Designing a minibinder for a STAS domain-containing protein from Cerasicoccus

Target sequence: MSTEHFTVQDLENGRLILLQGQLHAAACGSMNDDLLAVCEETDGPVTFDLGGVSFVASSFLRTVLTVNRAKARDAGFAIINVQPEVKKVFKMAGLWDALGMSKTN

Starting binder sequence: SNAEVREILKEALEDFEKLAELVKELLTSHEDKVAFFKWFILEVFGESSGFSIEFRRRLMDALDEFENREITYDEFIEKLKEAFEDEIEALQ

Predicted structure:
Amino acid sequence: MSTEHFTVQDLENGRLILLQGQLHAAACGSMNDDLLAVCEETDGPVTFDLGGVSFVASSFLRTVLTVNRAKARDAGFAIINVQPEVKKVFKMAGLWDALGMSKTN
Amino acid sequence: SNAEVREILKEALEDFEKLAELVKELLTSHEDKVAFFKWFILEVFGESSGFSIEFRRRLMDALDEFENREITYDEFIEKLKEAFEDEIEALQ
């Protein structure tokens, strides 16, 4: 599945989701349901590649937390390639270490 | 406009219970919970948001009570929900 804001790559085990753009409230409104559905359909681990993402709103963080709860303890969930300004958001929100992002970035 | 602000609050209220539960489960330390909601309130309801100073003060006062351990996490979440509901009512 591909949308304006993300592309899904099937891996031998799990999926890589490449997100892109400025994930402000409007972008999240159009993409979050599709993104959650892809994650829920995936039997294996899910990785979010944020290399193309320059901004995130709170609704994106809620989606990340939802996927993390669903995937992290069983199949796996990782976030990679986080840009400096987005890293600041995750750190300011207190999520950087809790989401394991210090280990994957 | 009042209609736009009211819709933002309704969406925030619908998502807020899920967000609060996810934060409670993920962020086990008091300090991390405080940091998250300080960022959340300032990002979502900050000066550029169009919300009144009285509403924003109410949210920050609740956060200060939680930070100072004067109320529990669950009581803090209820105070925020009540503030959202009261503001929605005031904007009708």

All structures and outcomes here come from computer predictions of the interface, and none has been measured.

1. What do Lys18Glu and Trp39Phe do to the starting binder? Lys18, on helix 1, has no lasting contact, while Trp39, on helix 2, rests against the target's Ser58, Leu61, Val89, Met92 and Ala93. The pair ranks better and is carried forward. Glu18 forms a salt bridge with the target's Arg69, and Phe39 keeps all the old partners except Met92, although the binder's Asp15 loses hold of the target's Arg62. Either the charge reversal or the smaller ring could be responsible.

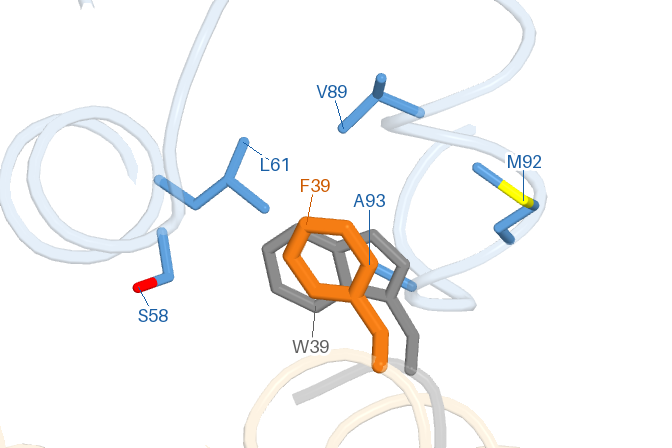
Trp39Phe beside target Ser58, Leu61, Val89, Met92 and Ala93, with the old side chain gray, the new one orange and target residues blue. These views use one predicted model apiece and draw its polar contacts as dashes; the description keeps to bonds found in a majority of the models.

2. How do Leu22His and Glu25Asp fare on helix 1? Leu22 lies against the target's Leu65, Thr66 and Arg69, and Glu25 pairs with that same arginine. Predicted binding is greatly reduced, and both are dropped. His22 hydrogen bonds to the target's Asn68 but leaves Thr66, and Asp25 loses the salt bridge. One new hydrogen bond probably cannot repay a less hydrophobic contact and a shorter acidic reach.

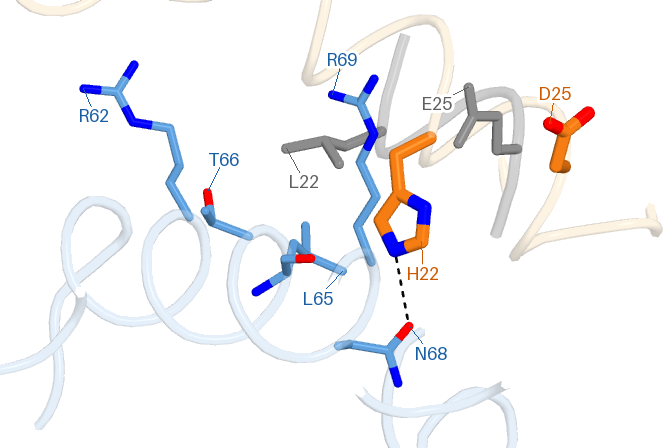
Leu22His and Glu25Asp near target Arg62, Leu65, Thr66, Asn68 and Arg69.

3. What follows from Glu18Gly, Glu43Asp and Leu91Asn? Glu18 pairs with the target's Arg69, Glu43 on helix 2 touches Ala57 and hydrogen bonds to Ser58, and Leu91 on helix 4 is off the interface. The trio ranks better and becomes the best design so far. Gly18 gives up the salt bridge, but Asp43 keeps both hydrogen bonds to Ser58, and the binder's Asp15 now meets the target's Ser59 and Arg62. Helix 1 may sit more favorably, though no single mutation can be credited.

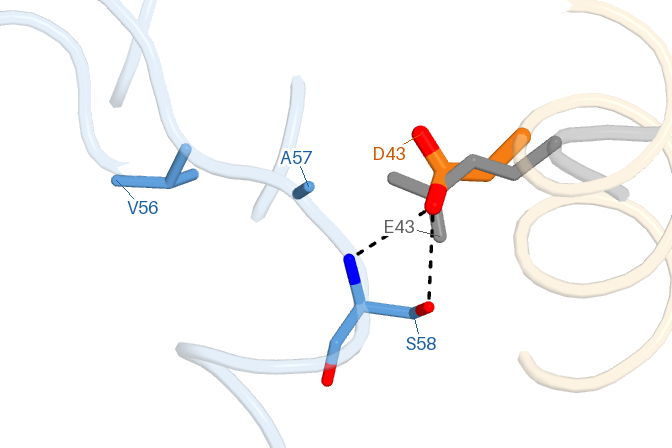
Glu43Asp beside target Val56, Ala57 and Ser58.

4. What about three hydrophobic swaps, Leu22Val, Leu27Met and Ala35Leu? Leu22 covers the target's Leu65, Thr66 and Arg69, Leu27 in a loop meets Leu95, and Ala35 on helix 2 grazes Met92, Ala93 and Gly94. The variant ranks far worse and is discarded. Val22 loses Thr66, Met27 adds Gly94, and Leu35 remains peripheral. Side-chain shape seems to matter here as well as hydrophobicity.

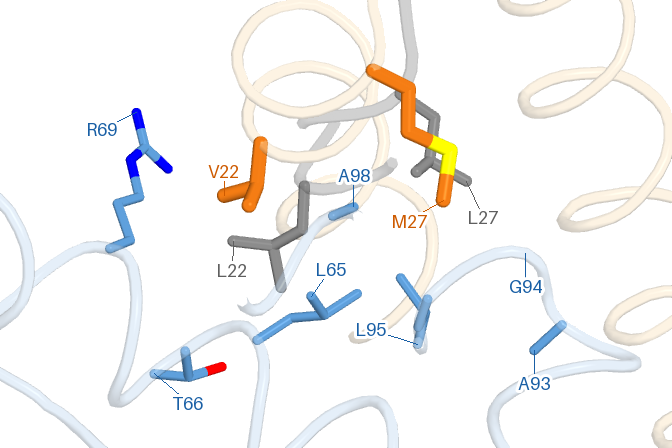
Leu22Val and Leu27Met near target Leu65, Thr66, Arg69, Gly94 and Leu95.

5. How does the binder respond to Glu14Met, Leu19Lys and Phe36Gln? On helix 1, Glu14 skims the target's Arg62 and Leu19 leans on it, while Phe36 on helix 2 covers Ala93 and Leu95. The set is predicted to be very harmful and is rejected. The complex is too uncertain for new contacts to be read. Plausibly, lysine is repelled by Arg62 and glutamine leaves a nonpolar patch poorly covered.

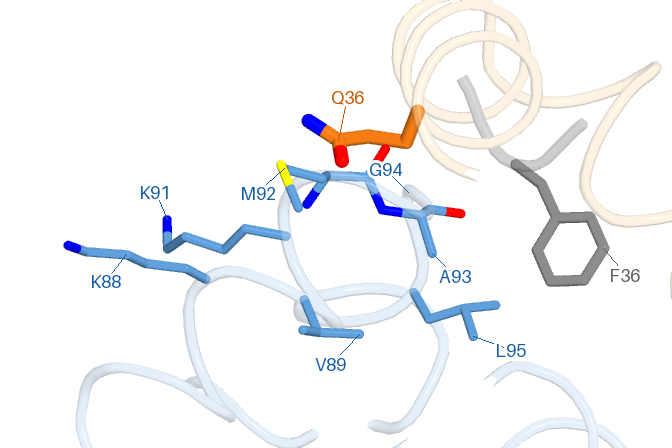
Phe36Gln, laid onto the earlier design's pose, near target Met92, Ala93, Gly94 and Leu95.

6. Where do Val5Thr, Glu14Asp and Phe45Arg lead? Val5 on helix 1 and Phe45 on helix 2 do not engage the target, and Glu14 only brushes its Arg62. Predicted binding is reduced, so none is kept. Asp14 gains a salt bridge to Arg62, while the binder's Asp15 loses its close fit there. Thr5 and Arg45 make no target contacts, so they may cost something by making the binder's own packing more polar.

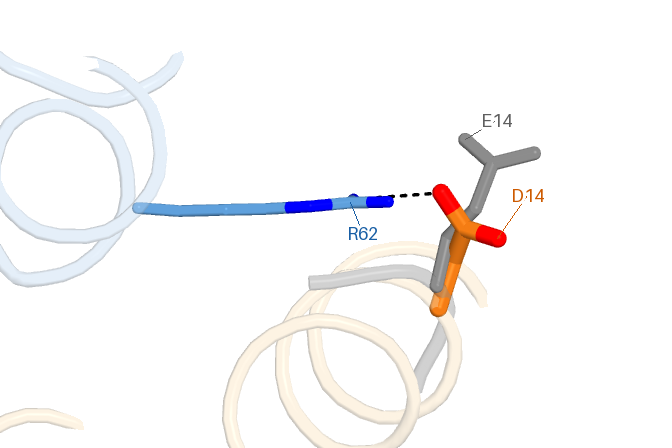
Glu14Asp beside target Arg62.

7. Does it matter if the loop takes Leu27Ile alone? Leu27 sits against the target's Leu95. This round ranks far worse, and leucine stays. Ile27 still reaches Leu95, but neighboring Leu26 trades the target's Ala98 for Leu65, and the binder's Asp15 loses its hydrogen bond to Ser59. Branching closer to the backbone may shift the loop, and helix 1 with it.

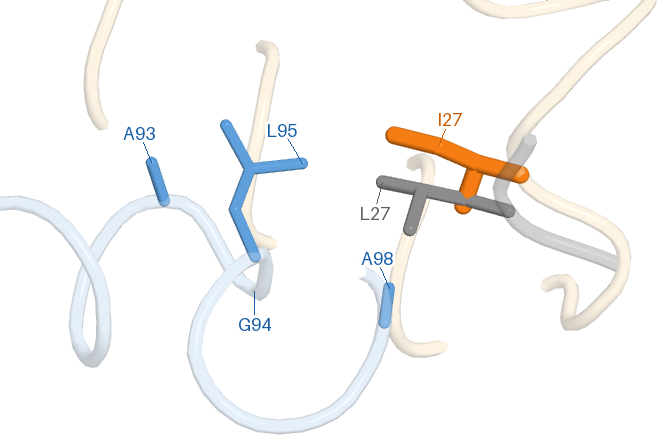
Leu27Ile near target Ala93, Gly94, Leu95 and Ala98.

8. What is the effect of Phe40Lys? Phe40, on helix 2, lies over the target's Ser58. The mutation is predicted to be harmful and is set aside. Lys40 hydrogen bonds to Ser58, but the binder's Asp43 loses its bond to that serine's backbone, and Asp15 loses its bond to the target's Ser59. A broad ring may support this polar network better than a flexible, charged chain.

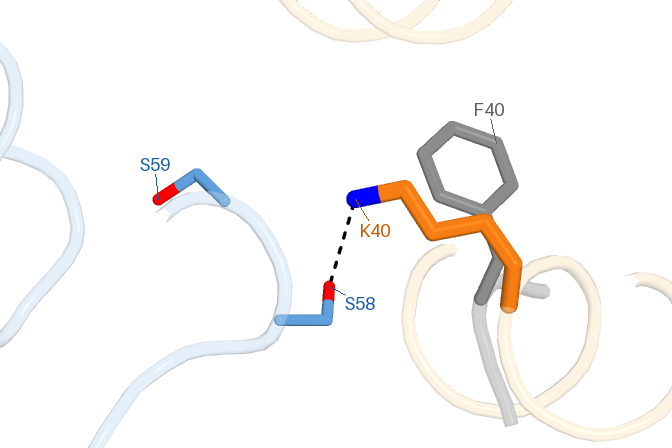
Phe40Lys beside target Ser58 and Ser59.

9. How do Ala35Val and Phe39Ser play out on helix 2? Ala35 is at the fringe of the target's Met92, Ala93 and Gly94, and Phe39 nestles among Ser58, Leu61, Val89 and Ala93. Predicted binding is sharply reduced, and neither is retained. Val35 stays at the fringe, while Ser39 reaches only Ala93. Emptying a largely hydrophobic pocket is the likeliest cause, though the two mutations are not separated.

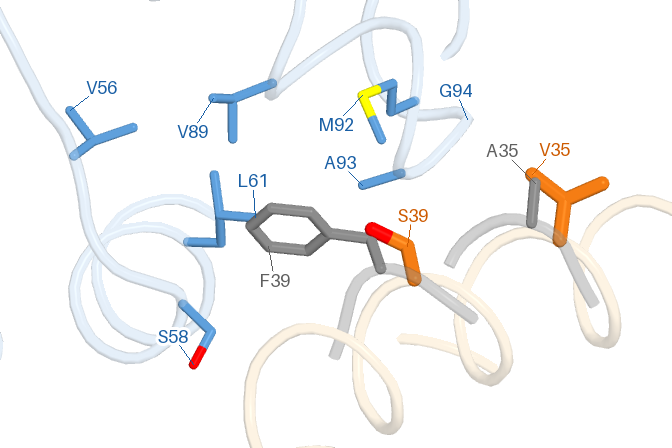
Phe39Ser and Ala35Val near target Ser58, Leu61, Val89, Met92 and Ala93.

10. What happens with Phe40Val? The ring of Phe40 has one partner on the target, Ser58. The result ranks far worse, so phenylalanine remains. Val40 still touches Ser58, but the binder's Glu25 loses its salt bridge to the target's Arg69. With both lysine and valine falling short, the position seems to need the ring's bulk, perhaps to brace the binder's helices.

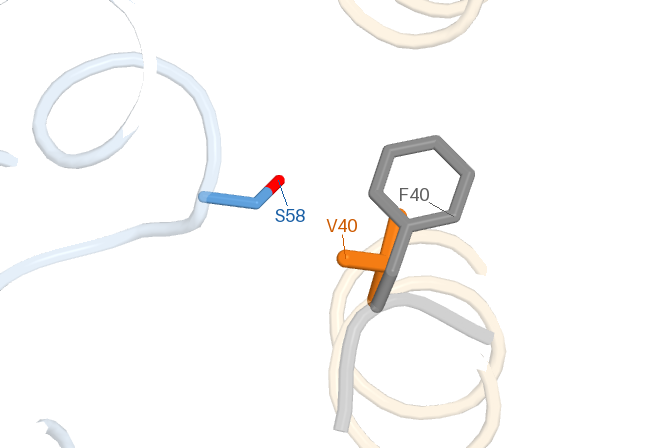
Phe40Val beside target Ser58.

11. What comes of Leu19Val, Glu25Arg and Asp32Gln? Leu19 contacts the target's Arg62, Glu25 pairs with Arg69, and Asp32 on helix 2 lightly meets Ala93 and Gly94. Together they rank worse and are dropped. Val19 adds the target's Leu65 and Gln32 stays marginal, while Arg25 puts a positive charge beside Arg69. Turning attraction into repulsion probably contributes to the decline.

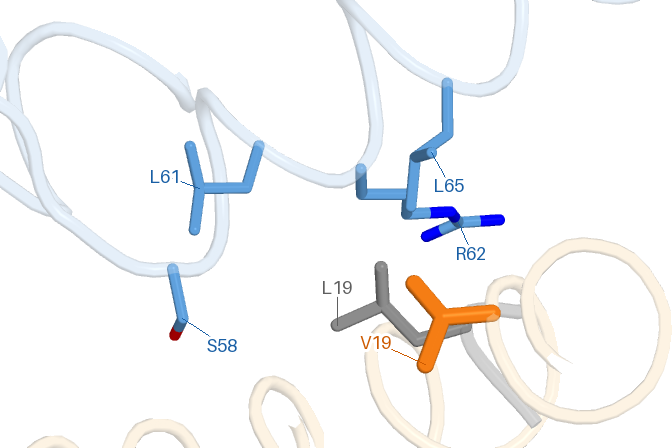
Leu19Val near target Ser58, Leu61, Arg62 and Leu65.

12. What does shortening a side chain with Glu47Asp do? Glu47, on helix 2, just reaches the target's Ala25. The change is predicted to be very harmful and is not adopted. Asp47 no longer reaches the target, and the binder's Asp15 parts from Ser59. So faint a contact hardly explains the loss, and aspartate's weaker preference for helices may play a part.

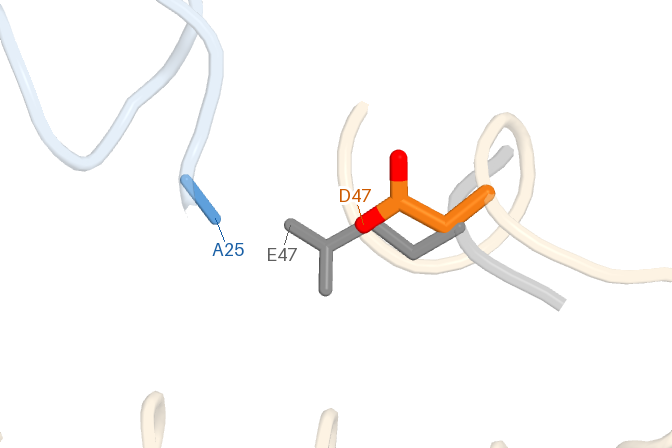
Glu47Asp near target Ala25.

13. How does removing a charge with Asp32Asn turn out? Asp32 lies at the edge of the target's Ala93 and Gly94. Predicted binding is improved, and this becomes the best design so far. Asn32 makes the same light contacts, so they do not explain the gain. A neutral amide may be easier to place near the target's backbone carbonyls than an acid.

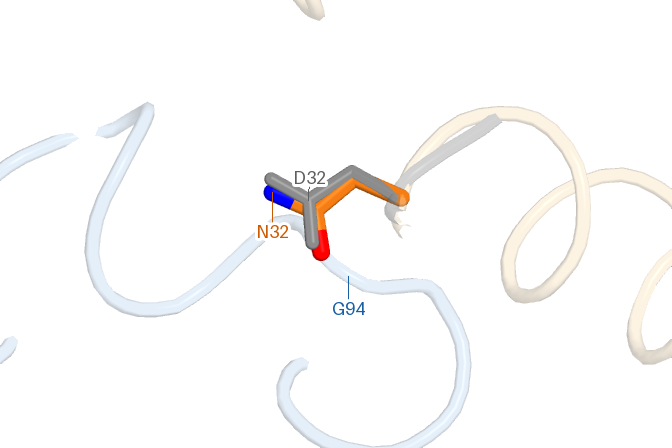
Asp32Asn near target Gly94.

14. What does Arg57Gln do on helix 3? The binder's Arg57 has no regular partner on the target. The variant ranks worse, and arginine is kept. Gln57 has no partner either, yet the binder's Glu14 and Asp15 lose their hydrogen bonds to the target's Arg62 and Ser59. Any effect is presumably indirect, through the binder's own structure.

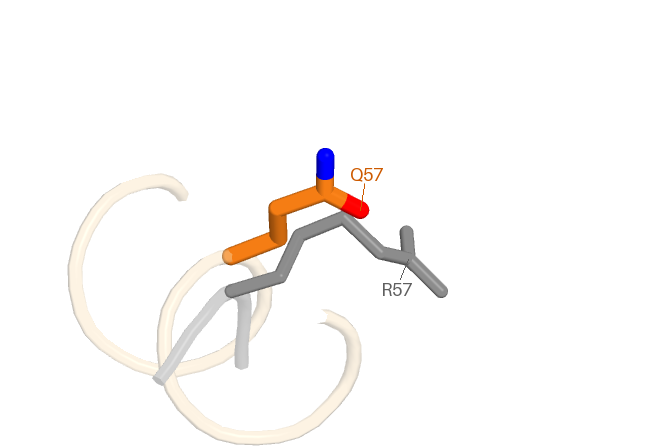
Arg57Gln, with no target residue close enough to be drawn.

15. What if Gly18Glu is combined with Leu42Arg? Gly18 scarcely meets the target's Arg62, and Leu42 on helix 2 makes no stable contact. Predicted binding is reduced, and the pair is left behind. Glu18 regains its salt bridge to the target's Arg69 and Arg42 grazes Met92, but the binder's Asp15 leaves Ser59. The bridge may come at the expense of contacts farther along helix 1.

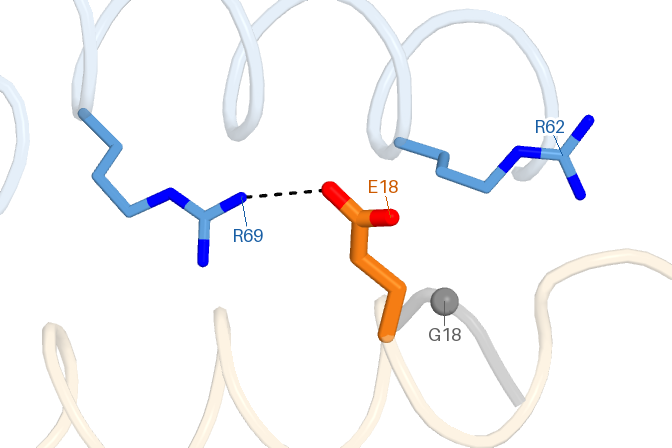
Gly18Glu near target Arg62 and Arg69.

16. And how does Gly18Glu fare with Asn2Arg? Asn2, at the start of helix 1, is clear of the target, and Gly18 only skirts its Arg62. Predicted binding is essentially unchanged, so the best design so far stands. Arg2 touches nothing on the target. Glu18 again pairs with Arg69, while the binder's Glu14 and Asp15 lose hydrogen bonds to Arg62 and Ser59, so gains and losses may cancel.

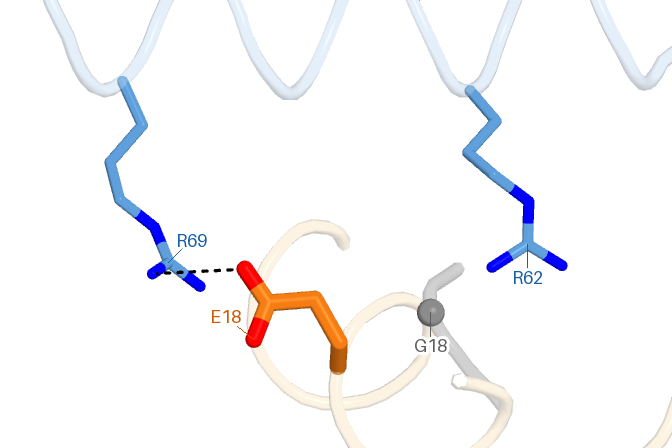
Gly18Glu beside target Arg62 and Arg69.

17. What does Leu42Arg do by itself? Leu42 has no consistent contact with the target. The mutation is predicted to be harmless, but brings no clear gain and is not kept. Arg42 settles against the target's Met92 without disturbing other contacts. This suggests that the decline in round 15 comes from Glu18 or from the combination.

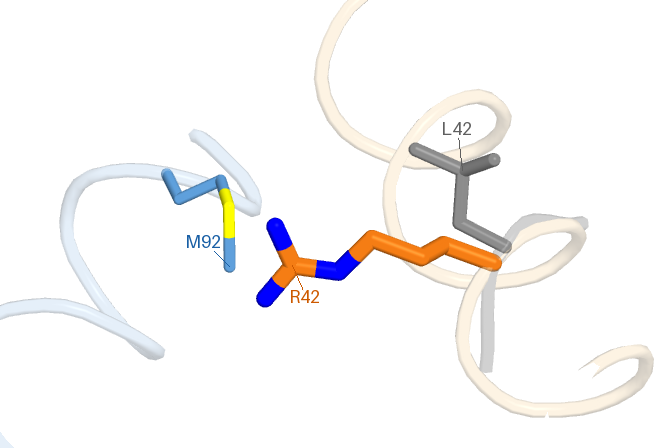
Leu42Arg beside target Met92.

18. How does Glu47Gln compare? Glu47 makes glancing contact with the target's Ala25. The variant ranks about the same, and glutamate stays. Gln47 keeps that slight touch. Alongside the aspartate of round 12, this suggests that length or helix preference counts for more here than charge.

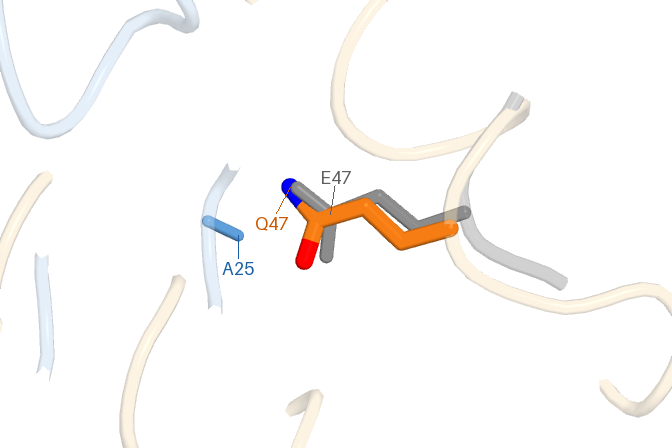
Glu47Gln near target Ala25.

19. What do Gly18Glu and Phe45Arg do together? Gly18 is on the margin of the target's Arg62, and Phe45 is not part of the interface. They rank far worse and are rejected. Glu18 now only brushes the target's Thr66 and Arg69, Arg45 finds no partner, and the binder's Glu14 loses its backbone bond to Arg62. Arg45 also appears in the decline of round 6, hinting that Phe45 supports the fold, but it is never tested alone.

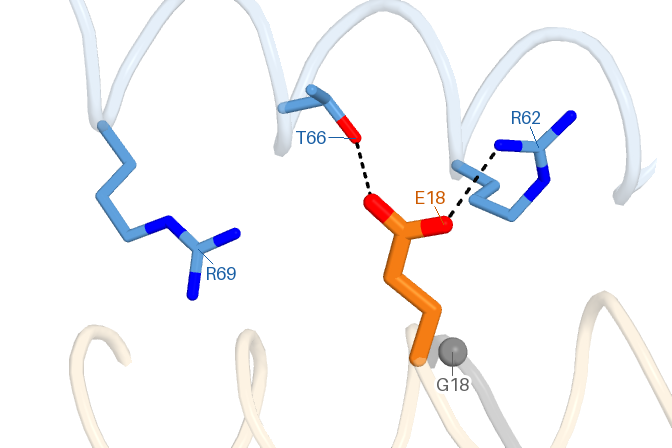
Gly18Glu near target Arg62, Thr66 and Arg69.

The best design overall comes from round 13 and carries Lys18Gly, Asp32Asn, Trp39Phe, Glu43Asp and Leu91Asn. It ranks far better than the start, and its interface is predicted with confidence.

Final binder sequence: SNAEVREILKEALEDFEGLAELVKELLTSHENKVAFFKFFILDVFGESSGFSIEFRRRLMDALDEFENREITYDEFIEKLKEAFEDEIEANQ

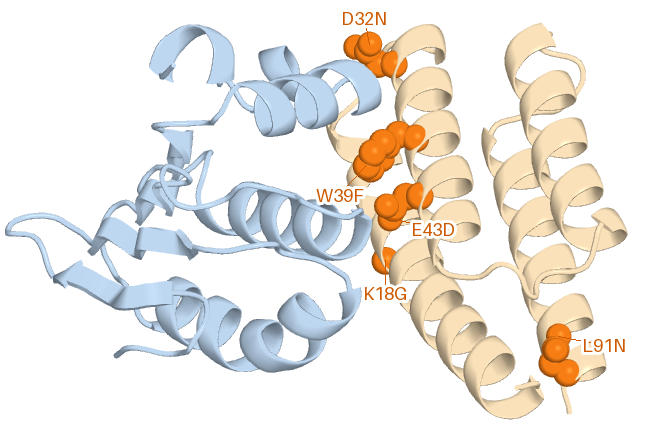
The final complex, with the target pale blue, the binder pale orange and side chains that differ from the start shown as orange spheres.

Against this target, the predictions favor a hydrophobic center of well-fitted leucines and aromatic rings. The binder's Leu19 meets the target's Arg62, Leu22 covers Leu65, Thr66 and Arg69, Leu26 meets Ala98 and Leu99, and Leu27 meets Leu95. On helix 2, Phe36 covers the target's Ala93 and Leu95, Phe39 fills the pocket of Ser58, Leu61, Val89, Met92 and Ala93, and Phe40 lies over Ser58.

Around that center, they favor acidic binder residues: Asp15 for the target's Ser59 and Arg62, Glu25 for Arg69, and Asp43 for Ser58, with the backbone of Glu14 also bonding to Arg62. Binder position 32 does better with asparagine than aspartate, and position 47 accepts glutamate or glutamine but not aspartate.

The predictions disfavor smaller or polar replacements in the center, isoleucine at 27, positive charges facing the target's arginines, and loss of the binder's Arg57 or possibly Phe45, though several of these lessons rest on combined mutations. An added salt bridge or hydrogen bond is no assurance of better predicted binding when it displaces existing contacts.